# Design review: a nanobody against ribosomal silencing factor RsfS

The nanobody covers a mixed surface on RsfS from Calditerrivibrio nitroreducens: a loop with exposed backbone, a sheet bearing charged and nonpolar side chains, and a helical stretch rich in aromatics. All structures and binding effects described here are computed predictions, not measurements.

Target sequence: MIEEVLRKIKEKLLEKMAENVVIYKIKEVSSIADYLIICTGNSDTHIKSLADYAEEVCKEQNLTKLKDEGYGISRWVCIDFGSILIHIMGKQEREYYKLESIWGACDKVEV

Starting nanobody: QVQLQESGGGLVQAGGSLRLSCAASGNTLSGYDVGWYRQAPGKEREFVAAITSKGVTNYADSVKGRFTISRDNAKNTVYLQMNSLKPEDTAVYYCASNFWRYWGQGTQVTVSS

The predicted pose of the binder on its target:
């Protein structure tokens, strides 16, 4: 059920040329979501496009967007779908901010 | 929207201690994961410590045993207790949560020999 949703999001992001798509299971350590998806886009336009596609897939899966940040022209978009949190970042920004370090002990999810 | 403000930095001699605060406004921190990062001049920003909304902590190897991160949800604040400070701990320290796109001005920590 949730694994199928995660798989659909990941497959769409990869189809649209997202790089380094990683899924963390954060439910046991965080209240903000059950799963975190992070991926890399290569330009502001690509990052926005990936966000649009992720939102489209989530809507098809009956997930309601609760809020977003950076959805305009940005090197970093974050979208909150309740149980799933999605970060889409430029490569330089992802390396610079090192957000994944916060969840360093969390399991990665293979779907 | 959560706004985070760092405080508690300053000048301290090696071996000394400081406690940094990351206070939130605009919303509660209790549902958010918070990390501390630092950046020295000419170096990459590096992870220091994090505490999740459920209280799980994680530390960079360079600070384990010397730094302790904690949260006080009643005060809407996350703390970084820094003990046994070394000159190499000199940096601007930043806190951040799950929905951050930019870093504020941070708080300067300077450790003199």
């Amino acid at each position: 059920m949730i694994e199928e949703v995660l798989r659909k999001i990941k497959e769409k992001l990869l189809e649209k040329m997202a790089e380094n798509v990683v899924i963390y299971k954060i439910k046991e350590v965080s209240s903000i979501a059950d799963y975190l998806i992070i991926c890399t886009g290569n330009s502001d336009t690509h990052i926005k496009s990936l966000a649009d596609y992720a939102e489209e897939v989530c809507k098809e899966q009956n997930l309601t967007k609760l809020k977003d940040e950076g959805y305009g022209i940005s090197r970093w978009v974050c979208i909150d779908f309740g149980s799933i949190l999605i970060h889409i970042m430029g490569k330089q920004e992802r390396e610079y901010y090192k957000l994944e370090s916060i969840w360093g002990a969390c399991d990665k999810v293979e779907v | 929207q959560v706004q985070l403000q760092e405080s508690g930095g300053g000048l301290v001699q090696a071996g000394g201690s400081l406690r940094l605060s990351c206070a939130a406004s605009g919303n509660t921190l209790s549902g958010y994961d918070v990390g501390w990062y630092r950046q020295a001049p000419g170096k990459e920003r590096e992870f220091v410590a994090a505490i999740t909304s459920k209280g799980v902590t994680n530390y960079a190897d360079s600070v384990k045993g010397r730094f302790t991160i904690s949260r006080d949800n009643a005060k809407n604040t996350v703390y970084l207790q820094m003990n046994s400070l070394k000159p190499e701990d000199t940096a601007v320290y930043y806190c951040a949560s799950n929905f951050w796109r930019y870093w504020g001005q941070g708080t300067q920590v300077t450790v003199s020999s």

Numbering is sequential along each chain rather than by an antibody scheme. The binder's CDR2 loop meets target Lys27 to Ser31, CDR3 lies on the sheet around target Glu69, Trp76 and Leu85, and the framework covers target Tyr96 to Ser101. This design is the first current lead.

## Trial 1: asparagine in place of Asp33, glutamine in place of Phe99

With asparagine at CDR1 position 33 and glutamine at CDR3 position 99, predicted affinity falls. In the current lead, Asp33 hydrogen-bonds to target Ser30 and Trp103, while Phe99 rests against a patch including target Ile32 and Leu85. The variant cannot be placed reliably, and the effects of losing the charge and the ring cannot be separated.

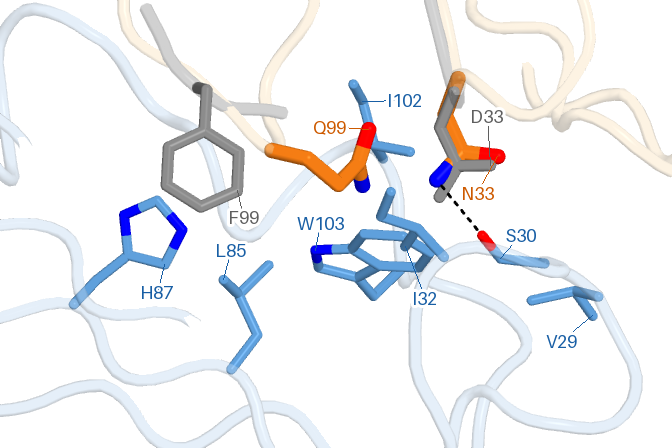
Glutamine in place of Phe99 and asparagine in place of Asp33, with old side chains gray, new ones orange and target residues, including Ser30, Ile32 and Trp103, blue. In every panel, a dashed line is a polar contact in that particular model; the text counts only contacts that most of the models share.

## Trial 2: glutamate in place of Ser53, aspartate in place of Arg101

These acidic mutations in CDR2 and CDR3 leave predicted affinity far lower. Ser53 hydrogen-bonds to target Ser31, and Arg101 lies along target Glu69, Gly70 and Trp76 while bonding to Ser74. Aspartate might be repelled by Glu69, but there is no dependable model of the variant to check.

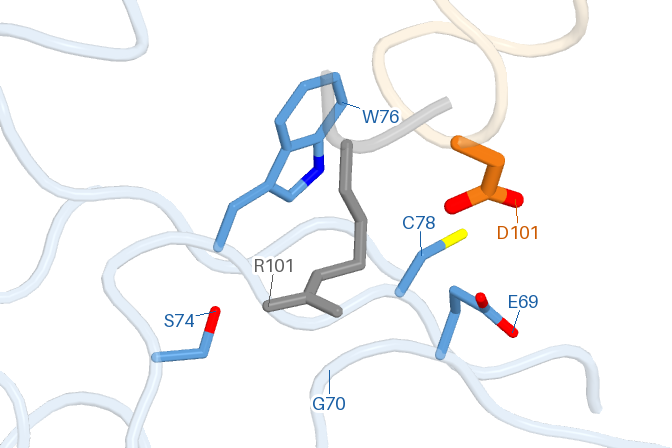
Aspartate in place of Arg101, overlaid on the earlier design's pose, near target Glu69, Ser74 and Trp76.

## Trial 3: asparagine in place of Thr52, glycine in place of Tyr102

Predicted affinity falls with this pair. Thr52 in CDR2 touches target Val29 and bonds to its backbone, whereas Tyr102 in CDR3 has no consistent partner. The new pose is uncertain. A polar amide may suit Val29 poorly, or glycine may loosen CDR3.

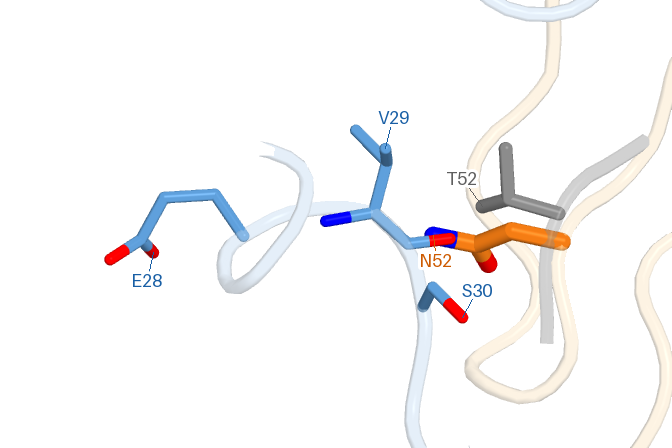
Asparagine in place of Thr52, beside target Glu28, Val29 and Ser30.

## Trial 4: tyrosine in place of Ser53, lysine in place of Arg101

Predicted affinity falls steeply, and no trustworthy pose emerges. Keeping a positive charge near target Glu69 is not enough in this pairing. Lysine lacks the flat guanidinium that may suit target Trp76, and tyrosine could crowd the site where serine bonds to target Ser31.

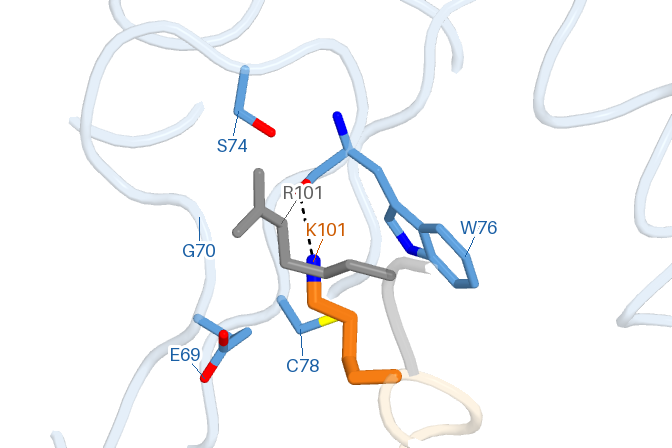
Lysine in place of Arg101, with target Glu69, Ser74 and Trp76.

## Trial 5: alanine in place of Thr52, threonine in place of Tyr102

Predicted affinity is about the same, and neither mutation is kept. Ala52 still touches target Val29 but cannot make threonine's hydrogen bond, which suggests that bond is dispensable. Thr102, like the tyrosine before it, makes no lasting contact.

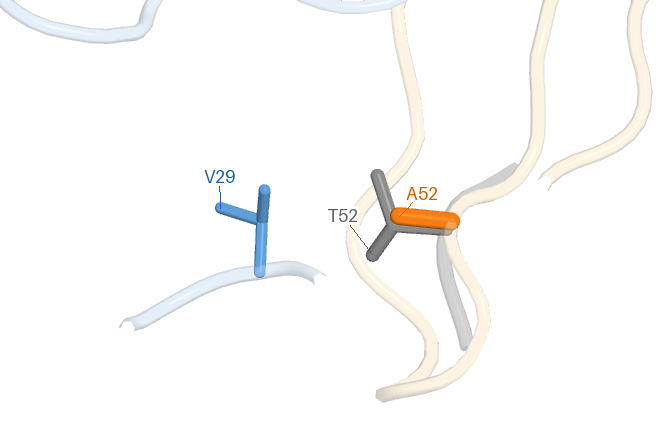
Alanine in place of Thr52, next to target Val29.

## Trial 6: alanine in place of Lys54, lysine in place of Asn58

These CDR2 mutations leave predicted affinity essentially level, so the current lead stands. Ala54 gives up lysine's contacts with target Lys27 and Val29 to Ser31. Position 58 switches its hydrogen bond from the backbone of target Ser101 to that of Glu28. The binder shifts, and its Asp33 loses its bonds while Gly31 and Tyr32 gain others to target Lys67 and Glu69. Gains and losses appear to cancel.

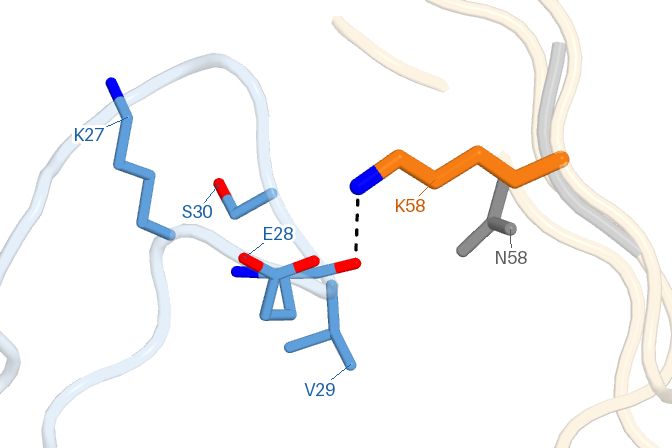
Lysine in place of Asn58 near target Lys27 to Ser30, with the old binder overlaid on the new pose.

## Trial 7: glycine in place of Asn98, histidine in place of Trp100

Predicted affinity rises, and both CDR3 mutations enter the current lead. Gly98 preserves the backbone hydrogen bond to target His87. Trp100 only grazes target Trp76, and His100 similarly brushes Glu69.

Nearby, binder Asp33 settles against target Trp103, and Arg101 trades its bond to target Ser74 for one from its own backbone to Glu69. Smaller side chains may let the loop seat better, though neither mutation is tested alone.

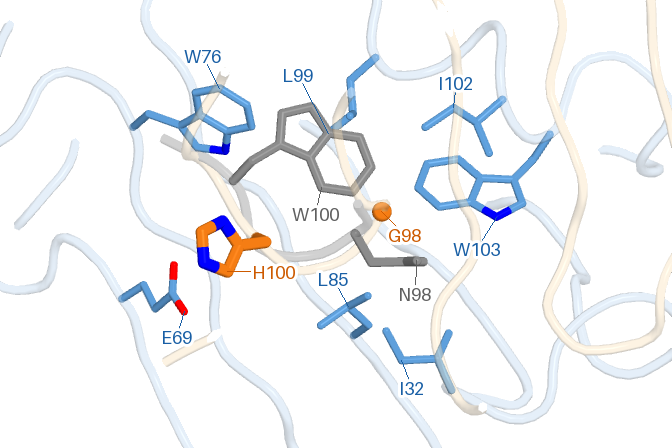
Glycine in place of Asn98 and histidine in place of Trp100, with target Glu69, Trp76 and Trp103.

## Trial 8: leucine in place of Gly98, aspartate in place of Phe99

With these CDR3 mutations, predicted affinity is far lower. Leu98 reaches target Leu99 but loses the bond to His87. Asp99 keeps none of phenylalanine's contacts with the sheet, and binder Arg101 loses its backbone bond to target Glu69. Bulk at 98 may displace the loop, and a carboxylate probably fits poorly near target Glu69 and Asp80.

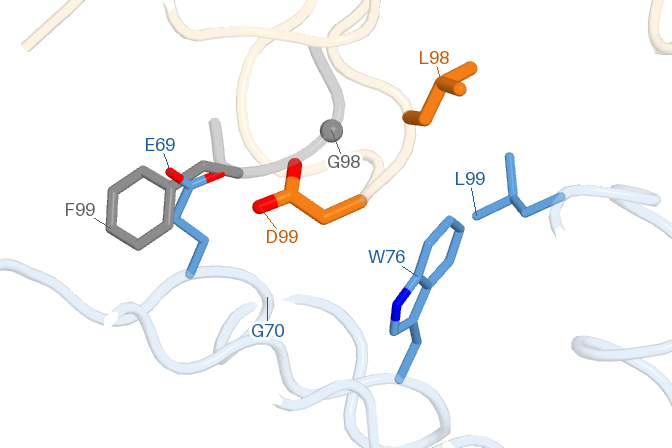
Aspartate in place of Phe99 and leucine in place of Gly98 near target Glu69, Trp76 and Leu99, with the old binder overlaid on the new pose.

## Trial 9: tyrosine in place of Ser53, glutamine in place of Arg101

Predicted affinity falls sharply. The mutations remove the small hydroxyl side chain facing target Ser31 and the positive charge beside target Glu69, and the resulting complex is too uncertain to read. As in trials 2 and 4, either position could be responsible.

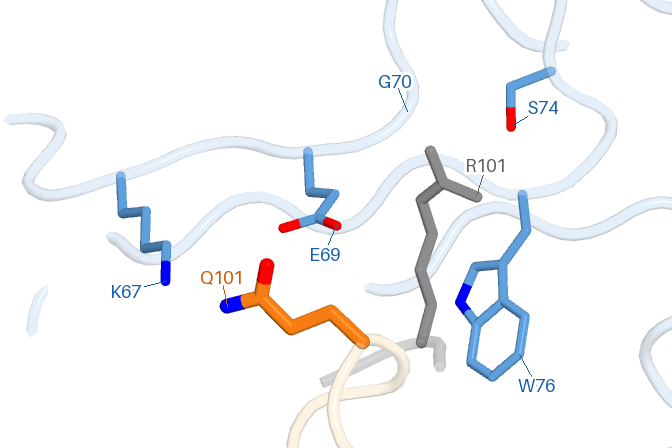
Glutamine in place of Arg101, with target Lys67, Glu69 and Trp76.

## Trial 10: threonine in place of Gly98, histidine in place of Phe99

Predicted affinity is lower for this pair. Thr98 retains the bond to target His87 and adds contact with Ile32 and Trp103. His99 touches target Ile32 and Leu85, leaving the rest of phenylalanine's patch. Binder Arg101 again loses its backbone bond to Glu69, so the seating of the loop may matter more than added packing at 98.

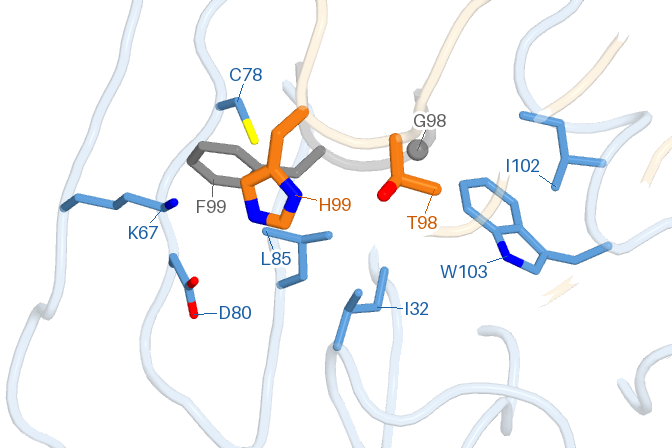
Histidine in place of Phe99 and threonine in place of Gly98, with target Ile32, Leu85 and Trp103.

## Trial 11: isoleucine in place of Gly31, leucine in place of Phe99

Predicted affinity is higher, and both mutations carry forward. Gly31 in CDR1 skims target Ser31 and Ile32, whereas Ile31 has no stable contact. Binder Leu99 sits against target Ile32 and Leu85, dropping the ring's contacts with Lys67, Glu69, Cys78 and Asp80. Binder Ser53 also loses its bond to the Ser31 side chain. Leucine suits its aliphatic neighbours, but the contacts do not clearly explain the gain.

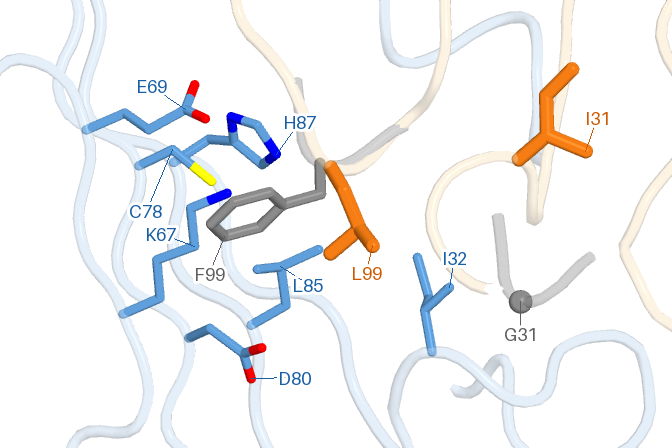
Leucine in place of Phe99 and isoleucine in place of Gly31, with target Ile32, Lys67 and Leu85.

## Trial 12: leucine in place of Thr52

On this single CDR2 mutation predicted affinity rises, giving a new current lead. Leucine forfeits the bond to the backbone of target Val29 but spans Val29, Ile102 and Trp103. Binder Asp33 and Tyr37 gain packing on target Ile32 and Ile102 respectively, and Ser53 bonds to target Ser30. Covering the nonpolar patch between loop and helix likely outweighs the lost bond.

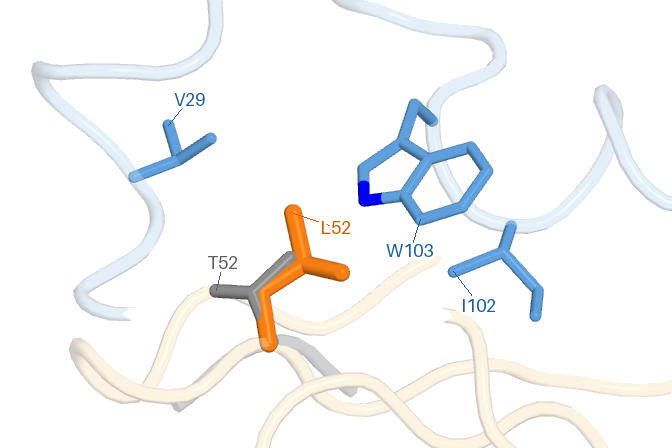
Leucine in place of Thr52, with target Val29, Ile102 and Trp103.

## Trial 13: isoleucine in place of Val56, tryptophan in place of His100

With both side chains enlarged, predicted affinity falls. Ile56 in CDR2 touches target Val29 just as valine does. His100 by now lies against target Lys67 and hydrogen-bonds to Glu69. Tryptophan spreads further, onto target Asp68, Cys78 and Asp80, but the bonds to Glu69 from both position 100 and the Arg101 backbone disappear. Wider coverage seems not to repay that loss.

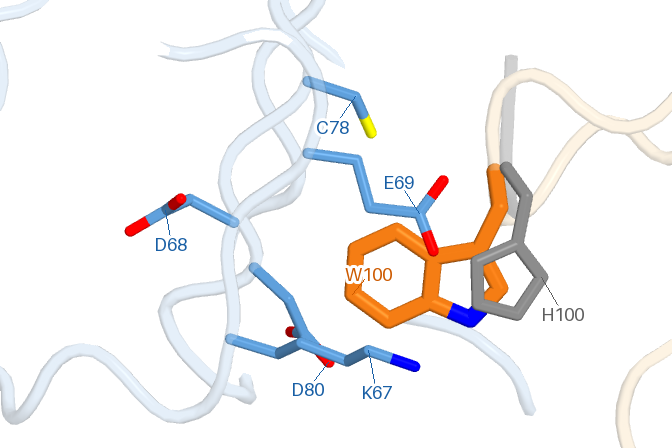
Tryptophan in place of His100, with target Lys67, Glu69 and Asp80.

## Trial 14: aspartate in place of Tyr32, serine in place of Leu99

Predicted affinity rises, and the current lead takes both mutations. Asp32 in CDR1 retains little of tyrosine's contact with target Ile32, while Ser99 keeps Ile32 and leaves Leu85. Binder Asn58 regains its bond to the backbone of target Ser101, and Ser53 loses its bond to Ser30. These contacts offer no clear explanation, though they suggest that position 99 need not be large.

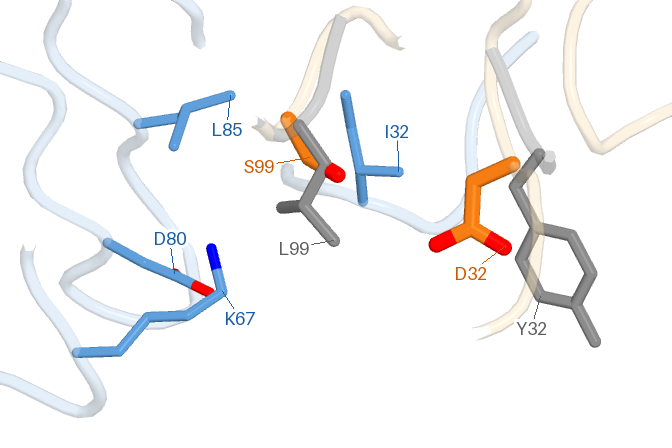
Serine in place of Leu99 and aspartate in place of Tyr32, with target Ile32, Lys67 and Leu85.

## Trial 15: arginine in place of Leu52

Predicted affinity is lower with arginine here. It still touches target Val29 and Ile102, and bonds to the latter's backbone, but contact with target Trp103 is gone, as is the bond from binder Asn58 to Ser101. A charged group is probably a poorer match than leucine for this nonpolar patch.

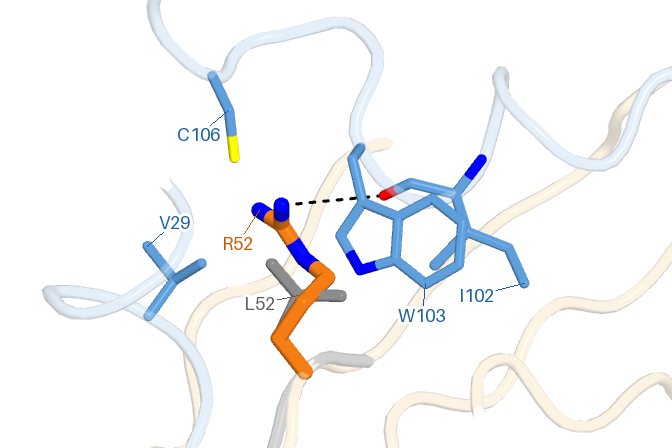
Arginine in place of Leu52, with target Val29, Ile102, Trp103 and Cys106.

## Trial 16: phenylalanine in place of Ser53

Predicted affinity falls on this lone CDR2 mutation. The ring leans on target Ser31 but cannot hydrogen-bond to its backbone. Binder Asp33 and Lys54 lose packing on target Ile32 and Ser30, and Asn58 loses its bond to Ser101. The site appears to prefer a small polar side chain that leaves its neighbours undisturbed.

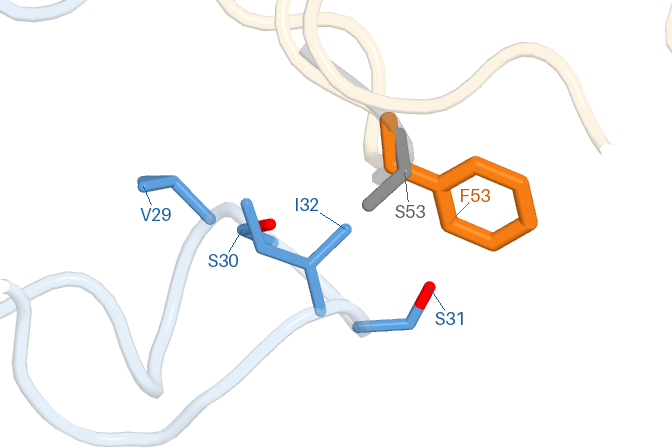
Phenylalanine in place of Ser53, along target Val29 to Ile32.

## Trial 17: tyrosine in place of Asp32, arginine in place of Ser53

Predicted affinity is much lower. Tyr32 touches target Ser31, and Arg53 exchanges serine's bond for bonds to the backbone of target Lys27, Val29 and Ser30. However, binder Lys54 loses its own bonds to Lys27 and Val29, and Leu52 comes off target Ile102. Arginine seems to gain contacts at its neighbours' expense, although tyrosine may share in the loss.

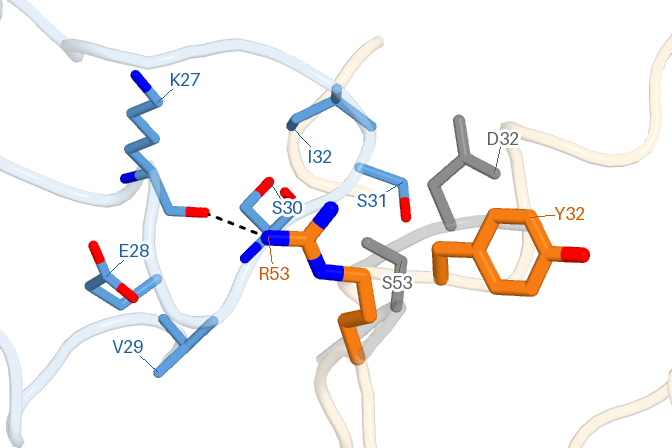
Arginine in place of Ser53 and tyrosine in place of Asp32, along target Lys27 to Ile32.

## The resulting design

The best design is that of trial 14, with predicted affinity far higher than at the start. It carries Ile31, Asp32, Leu52, Gly98, Ser99 and His100.

Final sequence: QVQLQESGGGLVQAGGSLRLSCAASGNTLSIDDVGWYRQAPGKEREFVAAILSKGVTNYADSVKGRFTISRDNAKNTVYLQMNSLKPEDTAVYYCASGSHRYWGQGTQVTVSS

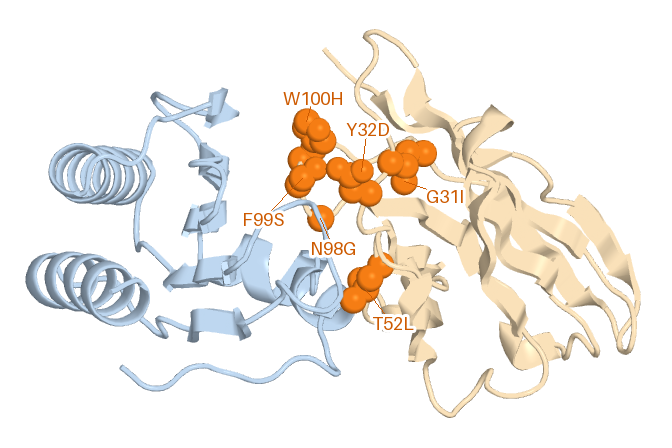
The whole final complex, with the target pale blue, the binder pale orange and side chains that differ from the start as orange spheres.

## What RsfS wants from a binder

In CDR2, the predictions favor an aliphatic side chain such as leucine at 52, bridging target Val29, Ile102 and Trp103, and a small hydrogen-bonding serine at 53, with Lys54 lying along the target loop. The preferences at 52 and 53 are the best supported, since single mutations test them.

In CDR3, paired mutations point to glycine at 98, with its backbone bonded to target His87, and to His100 and Arg101 engaging target Glu69. Position 99 accepts leucine or serine against target Ile32. Binder Asp33 links target Ser30 and Trp103. Framework residues Tyr37, Glu44, Arg45, Phe47 and Trp103 cover the helical stretch, including a salt bridge from Glu44 to target Lys98, but remain untested.

The predictions disfavor arginine at 52 and bulk at 53 and, less certainly, larger residues at 98, aspartate at 99, tryptophan at 100 and replacement of Arg101. Across this surface, they tend to penalize new contacts that displace existing backbone hydrogen bonds in neighbouring residues.